A minibinder against a Curtobacterium protein, mutation by mutation

The starting design is a 63-residue minibinder that meets its target with three strands, a helix and a loop. The target is a Regulator of ribonuclease activity B domain-containing protein from Curtobacterium, possibly a single domain of it. All structures and binding outcomes described here are computed predictions, not measurements.

Target sequence: MWPFRKRPETVPSLPTNPVLQQIVQRGGDLSQPRDWVHFVYFPDGGSARAASARIAAAGWNVAVKPSGVEWYVAADQQNVLVDDARLGEAVRFFEGITAETSGAQWDGYEASI

Starting design: QNIPANARQFVANIPIPEGEGERSEERAREREREREGVRVIRKSREIEIDGRRYRVTVYIYLQ

A model of the two together, with the target as the first chain:
Amino acid sequence: MWPFRKRPETVPSLPTNPVLQQIVQRGGDLSQPRDWVHFVYFPDGGSARAASARIAAAGWNVAVKPSGVEWYVAADQQNVLVDDARLGEAVRFFEGITAETSGAQWDGYEASI
Amino acid sequence: QNIPANARQFVANIPIPEGEGERSEERAREREREREGVRVIRKSREIEIDGRRYRVTVYIYLQ
Repeated sequence: MWPFRKRPETVPSLPTNPVLQQIVQRGGDLSQPRDWVHFVYFPDGGSARAASARIAAAGWNVAVKPSGVEWYVAADQQNVLVDDARLGEAVRFFEGITAETSGAQWDGYEASI
Repeated sequence: QNIPANARQFVANIPIPEGEGERSEERAREREREREGVRVIRKSREIEIDGRRYRVTVYIYLQ
């Protein structure tokens, strides 16, 4: 068990990612958990469903939705700390999904402030 | 316009690749329609991460 000290010596460094900087600029606290969702688009429903199973196995809540002639997976995590390391890790994971799936495209993310 | 202290805010990061930026904006608009029914203030700027351009948009939902 780690005893709590009166004054933590660790001060969060400023984030290097501009999106996290925007969260701080808007009054968000990166030391607090938040929700976020990533969007990955696929040319057909079969590809989207197959990818969604892999994304869910990696710890994301997934929804598969049609959007015009495309399909997308909305992959969310709730109540998590999002710092530079986790954000980079997530982007690399979703880019890996798209690299393995012809026609797939990661289309960014949204995060609560 | 007054923004309530407890207004919900979101930040979106959307890529602006050359031939793909228009599609990404259309995708974002379609997702926004699922959030219809409230007033939304949008503030956007462009950023660059590792040589790729993105549009960062703050959505402020007025209830």

The binder's first strand pairs with the end of the target chain: Gln9, Val11 and Asn13 form backbone hydrogen bonds with target Ile113, Ala111 and Tyr109, respectively. The other strands reach the target's helical residues Pro18, Gln22 and Arg26. The binder's helix presents Arg27, Arg31 and Arg35 to a target sheet bearing aromatic rings and the acids Glu70, Asp107 and Glu110. Each step is compared with the reference, the best design so far, which is initially the starting design.

1. Mutating arginine 35 to lysine, in the binder's helix, leaves the score about level. Arg35 forms a salt bridge with target Glu110, whereas lysine keeps the charge but finds no lasting partner. The bridge appears to contribute little, and the reference stands.

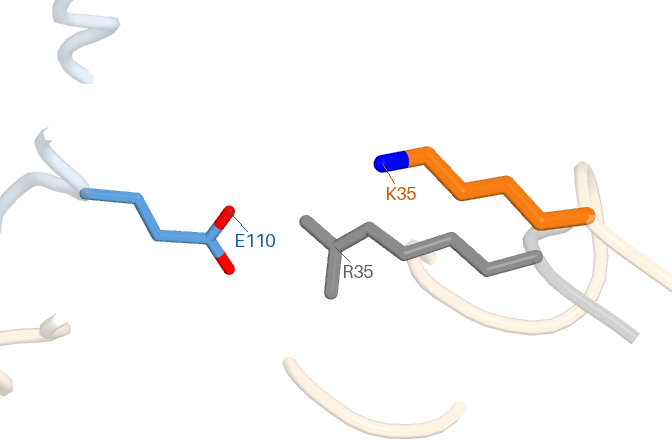
Arginine 35 to lysine beside target Glu110, with the old side chain in gray, the new one in orange and the target in blue. In every panel, a dashed line is a polar contact in that particular model; the text follows the consensus of the predictions, so the two can differ.

2. Changing arginine 35 to histidine is comparable to the reference by the score. The shorter, mostly neutral side chain also gives up target Glu110, while binder Glu30 settles against target Ser67. Even the charge seems dispensable here, though Arg35 stays.

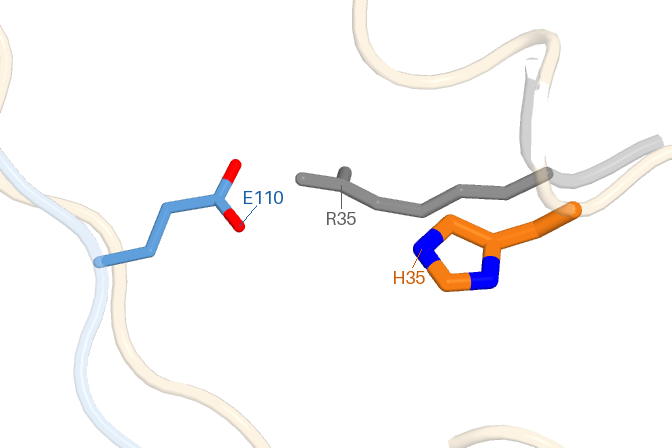
Arginine 35 to histidine, with target Glu110.

3. Glutamine 9 to isoleucine in the first strand, with isoleucine 49 to phenylalanine in the second, scores about the same as the reference. The binder shifts: Ile9 takes over Val11's backbone pairing with target Ala111, and binder Ala7 pairs with target Ile113. Phe49 lies across target Thr16, Asn17 and Pro18. The strand seems able to slip by two residues, which preserves the direction its side chains face. Neither mutation is kept.

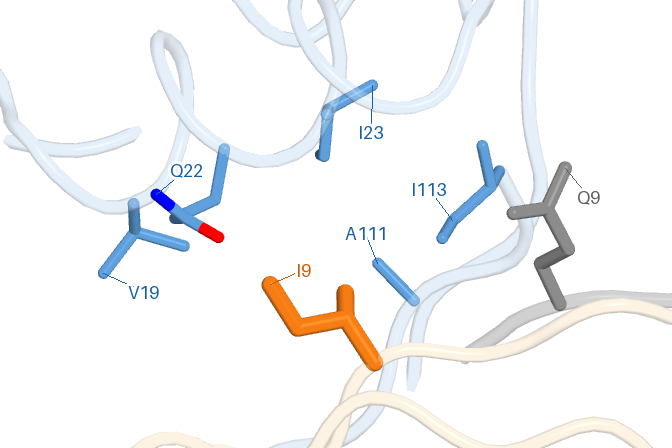
Glutamine 9 to isoleucine near target Ile23, Ala111 and Ile113, with the old binder laid onto the new pose.

4. The helix mutation arginine 27 to leucine is inferior by the score. Arg27 forms salt bridges with target Glu70 and Asp107, hydrogen-bonds to Gln105 and rests on Tyr41; leucine holds none of these. Binder Arg31 picks up some of those partners, but apparently cannot make up for the missing cation in this acidic patch.

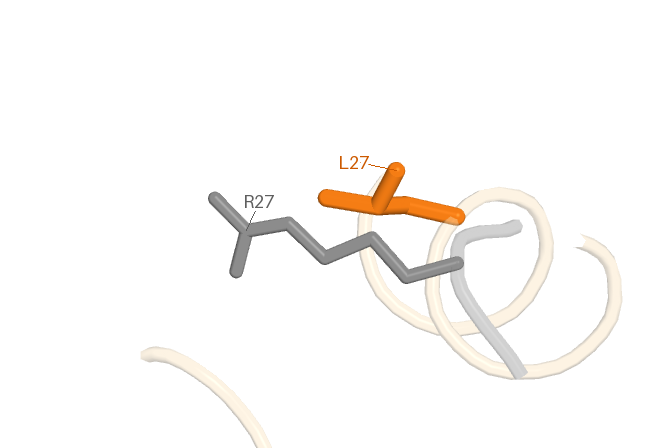
Arginine 27 to leucine, with the old binder laid onto the new pose.

5. Reversing a charge in the second strand, arginine 45 to glutamate, makes little difference to the score. The hydrogen bond to target Gln22 fades to a glancing contact, and binder Gln9 loses its bond to target Arg26. Neither seems essential in this setting. The reference is unchanged.

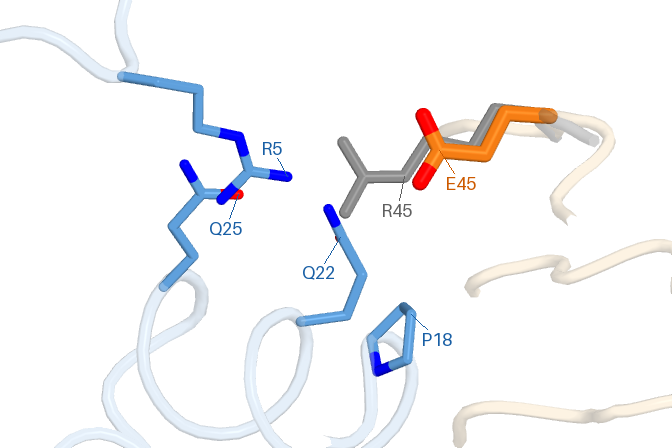
Arginine 45 to glutamate, with target Pro18, Gln22 and Gln25.

6. With valine 11 to leucine, the design is inferior by the score. Val11 nestles among target Val19, Ile23, Ala111 and Ile113. Leucine preserves the backbone pairing but trades packing against target Ala111 for Gln22, and binder Arg27 leaves target Tyr41. The compact, beta-branched valine probably suits both the strand and this hydrophobic niche better.

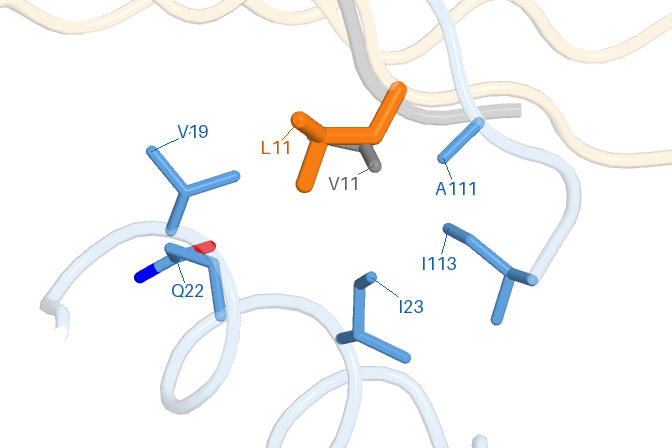
Valine 11 to leucine among target Val19, Gln22, Ile23, Ala111 and Ile113.

7. Arginine 27 to tryptophan together with arginine 31 to valine is far inferior by the score. In the reference, both helix arginines pair with target Asp107, and Arg31 also lies against target Phe39 and Tyr72. The mutant cannot be placed reliably, so its contacts are unknown. Removing positive charge opposite an acidic surface is a likely cause, although the share of each mutation cannot be separated.

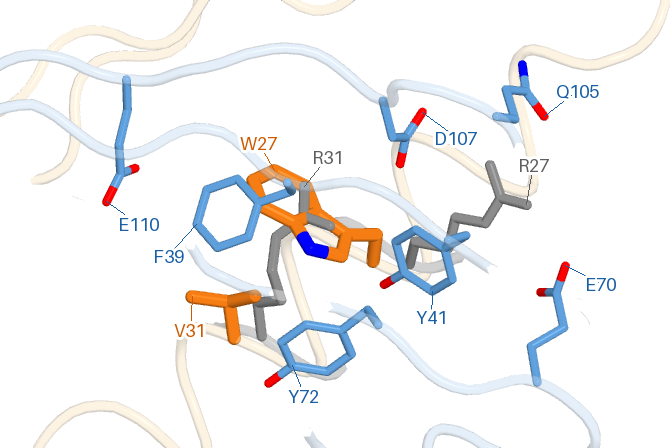
Arginine 27 to tryptophan and arginine 31 to valine, with target Phe39, Tyr41, Glu70, Tyr72 and Asp107.

8. Trimming isoleucine 47 to valine in the second strand is neutral by the score. Both side chains rest on target Pro18, suggesting that the extra carbon is unnecessary. Binder Glu30 loses its hydrogen bond to target Ser67 at no evident cost. Ile47 is retained.

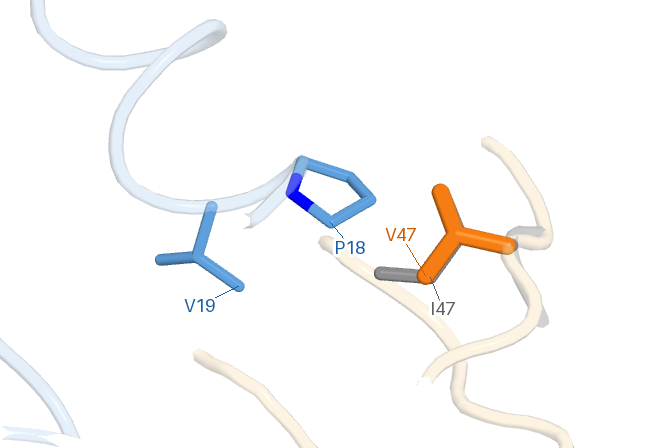
Isoleucine 47 to valine, with target Pro18 and Val19.

9. Asparagine 13 to glutamate in the first strand, combined with glutamate 20 to valine in the loop, proves inferior by the score. Glu13 keeps asparagine's contacts with target Val19 and Tyr109 and adds hydrogen bonds to Asn17 and Tyr109. Binder position 20 only grazes target Gln105 either way. The cost of placing a charge against a hydrophobic patch may outweigh the new bonds, but either mutation could be responsible.

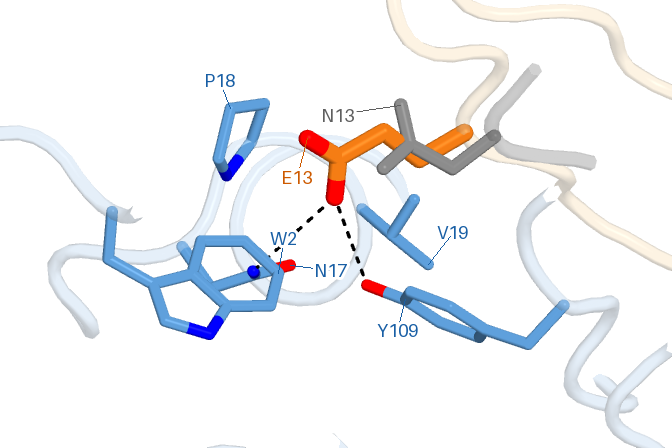
Asparagine 13 to glutamate, with target Asn17, Val19 and Tyr109.

10. The pair glutamate 20 to lysine and isoleucine 49 to glycine is inferior by the score. Lys20 gains a backbone hydrogen bond with target Asp107, but Gly49 has no side chain to cover target Pro18, and binder Arg27 loses target Tyr41 and Glu70. Lost packing and a more flexible strand are plausible causes, though an effect of the lysine cannot be excluded.

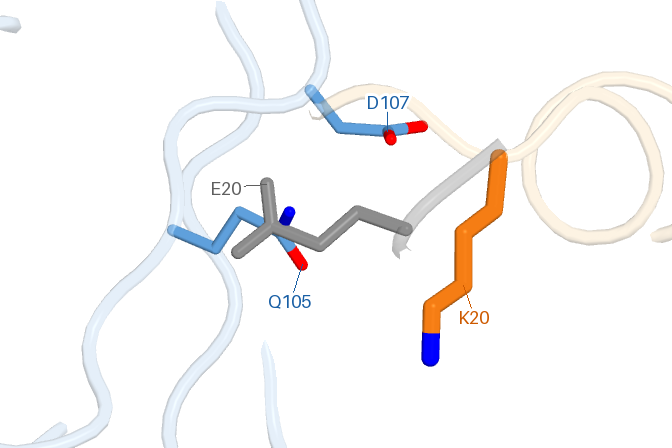
Glutamate 20 to lysine near target Gln105 and Asp107, with the old binder laid onto the new pose.

11. Shortening glutamate 20 to aspartate leaves the score essentially unchanged. A marginal contact with target Gln105 disappears while the charge is conserved, as fits a loop position at the edge of the interface. The starting design is still the reference.

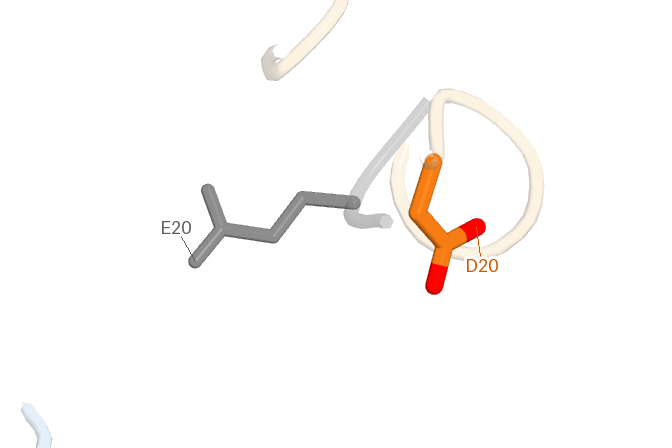
Glutamate 20 to aspartate, with the old binder laid onto the new pose.

12. Asparagine 13 to leucine, combined with glutamate 30 to aspartate in the helix, is superior by the score. The partners stay the same: Leu13 lies against target Val19 and Tyr109 with its backbone pairing intact, and Asp30 hydrogen-bonds to target Ser67. Leucine may match its nonpolar neighbours better, and aspartate has less flexibility to lose on binding, but the contacts do not single out either. Both mutations enter the reference.

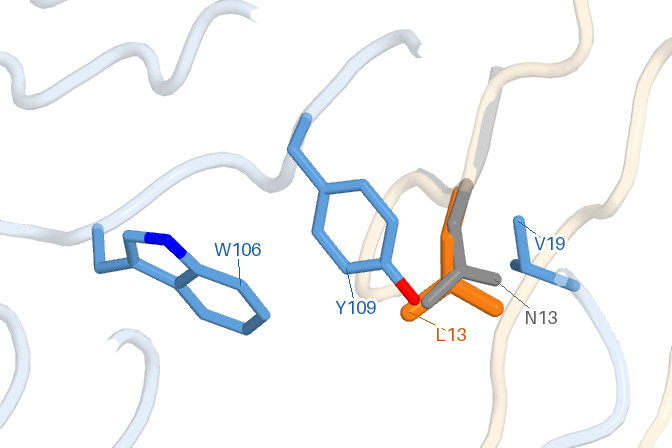
Asparagine 13 to leucine, with target Val19, Trp106 and Tyr109.

13. In the first strand, phenylalanine 10 to arginine is superior by the score. Phe10 rests on target Ala111 and Ser112; arginine keeps the Ala111 contact and adds a salt bridge to target Glu110. Side chains alternate along a strand, so this one points away from the niche that holds binder Val11, toward a surface where complementary charge probably counts for more. Arg10 is carried forward.

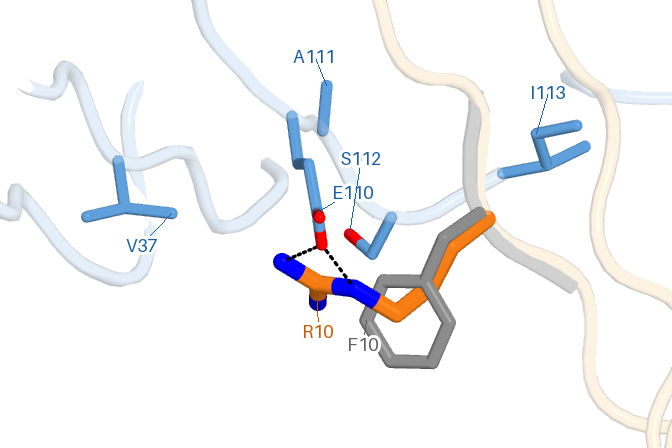
Phenylalanine 10 to arginine, with target Glu110, Ala111 and Ser112.

14. The loop mutation glycine 19 to arginine gives a design superior by the score. Neither residue touches the target consistently, so direct contact does not explain the result. Elsewhere, binder Arg23 gains a salt bridge to target Asp107, and binder Asp30 reaches target Tyr41 and Tyr72. A less flexible loop or added positive charge near an acidic surface might be responsible. Arg19 joins the reference.

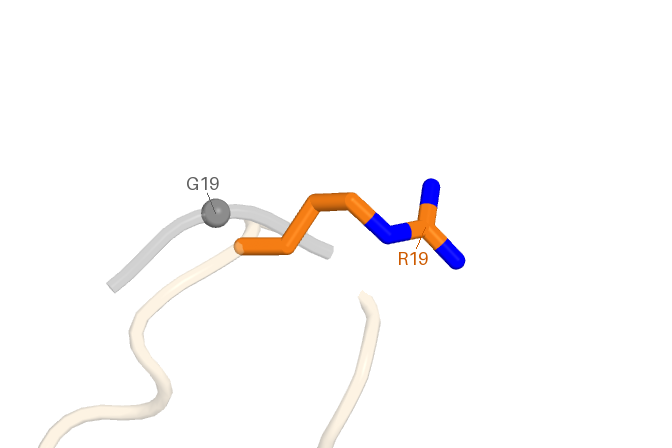
Glycine 19 to arginine in the binder.

15. Leucine 13 to valine, with isoleucine 60 to leucine in the third strand, is far inferior by the score. Val13 retains leucine's partners, target Val19 and Tyr109, and Leu60 loses only a faint contact with target Arg26. These small differences do not account for so large a fall. The shorter valine may fill its site less well, but its effect is not isolated.

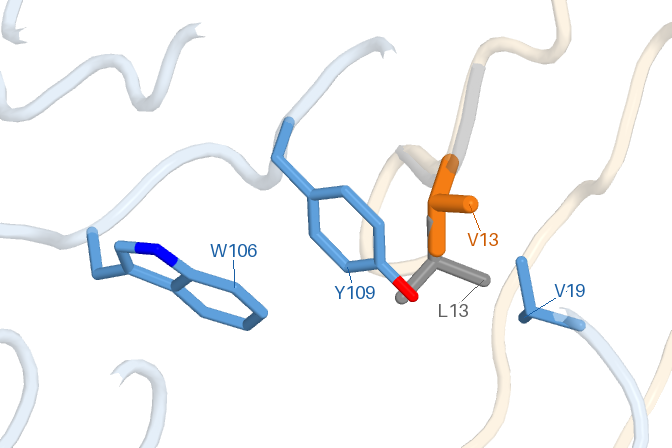
Leucine 13 to valine, with target Val19, Trp106 and Tyr109.

16. Changing aspartate 30 to tyrosine makes the design far inferior by the score. Asp30 hydrogen-bonds to target Tyr41 and Ser67, whereas the new ring lies against target Val37, Phe39 and Ala74. Binder Arg27 also loses target Tyr41 and Glu70. The bulky side chain seems to gain its packing at the expense of the helix's polar network.

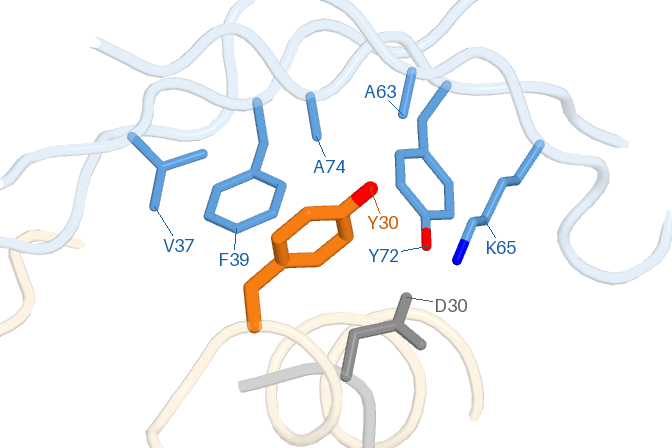
Aspartate 30 to tyrosine, with target Val37, Phe39, Tyr72 and Ala74.

17. Arginine 10 to tyrosine is inferior by the score. Tyrosine sits on target Ala111 and Ser112, as phenylalanine does, and the salt bridge to target Glu110 is gone. Together with step 13, this suggests that the position prefers a cation to an aromatic ring.

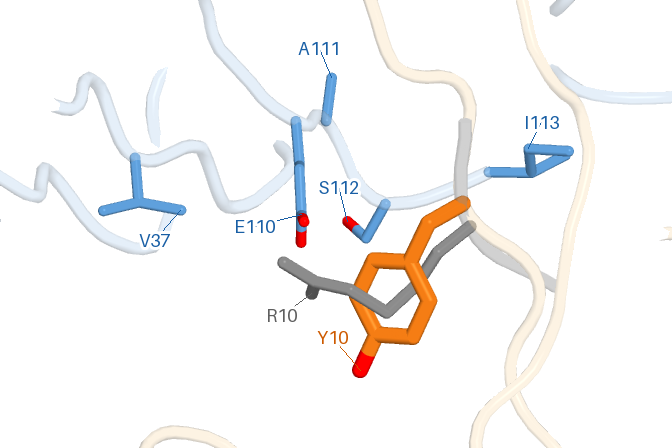
Arginine 10 to tyrosine, with target Glu110, Ala111 and Ser112.

18. With glutamine 9 to phenylalanine, the design is far inferior by the score. Gln9 hydrogen-bonds to both the side chain and the backbone of target Arg26. Phenylalanine keeps the pairing and packing with target Ile113 but loses Arg26. An amide can donate and accept hydrogen bonds in a way the ring cannot, which probably explains part of the loss.

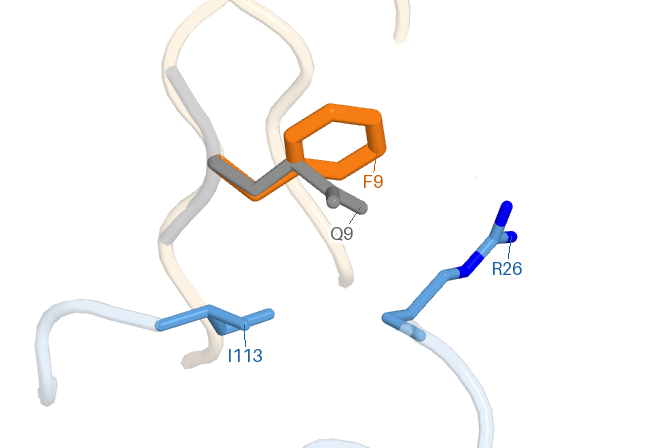
Glutamine 9 to phenylalanine, with target Arg26 and Ile113.

19. Glutamine 9 to leucine, with glutamate 26 to glutamine in the helix, is inferior by the score. Leu9 holds target Ile113 but lets go of target Arg26, while binder Gln26 makes firmer contact with target Ser67 and Gly68. The pattern resembles step 18, though either mutation may contribute. The hydrophobic residue tolerated at position 9 in step 3 comes with a second mutation and a shifted strand, and so has different surroundings.

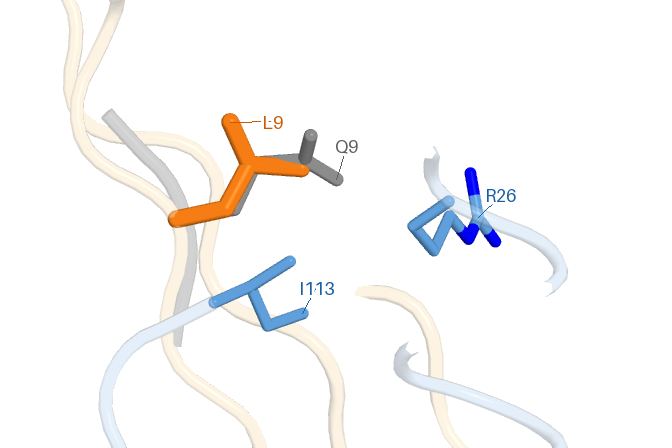
Glutamine 9 to leucine, with target Arg26 and Ile113.

The best design overall is the reference established in step 14, which is far superior to the start by the score and has a confidently predicted interface. It carries phenylalanine 10 to arginine, asparagine 13 to leucine, glycine 19 to arginine and glutamate 30 to aspartate.

Final design: QNIPANARQRVALIPIPEREGERSEERARDREREREGVRVIRKSREIEIDGRRYRVTVYIYLQ

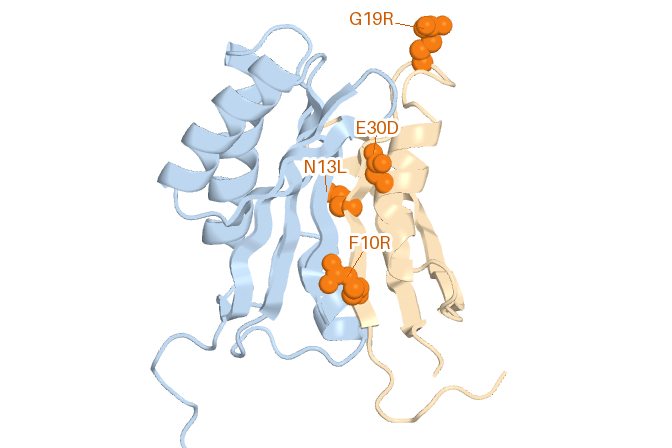
The final complex, with the target in pale blue, the binder in pale orange and the side chains that differ from the start as orange spheres.

The predictions favor a binder strand that pairs with target Tyr109 to Ile113 and matches each side chain to its surroundings. In this register, that means glutamine at position 9 for target Arg26, arginine at 10 for target Glu110, and compact valine at 11 against target Val19 and Ile23. Leucine at 13, against target Val19 and Tyr109, is favored in combination with a small polar aspartate at 30 near target Ser67. On the helix, the predictions favor Arg27, probably supported by Arg31, facing the acidic patch around target Glu70 and Asp107. They also prefer arginine to glycine at loop position 19, apparently for an indirect reason.

Binder positions 35, 45 and 47 tolerate the substitutions tried, and position 20 accepts aspartate. The predictions argue against hydrophobic replacement of Arg27, alone or along with Arg31, against leucine at 11, and against aromatic rings at 9, 10 or 30. Glutamate or valine at 13 and glycine at 49 are also suspect, although each appears only alongside another mutation.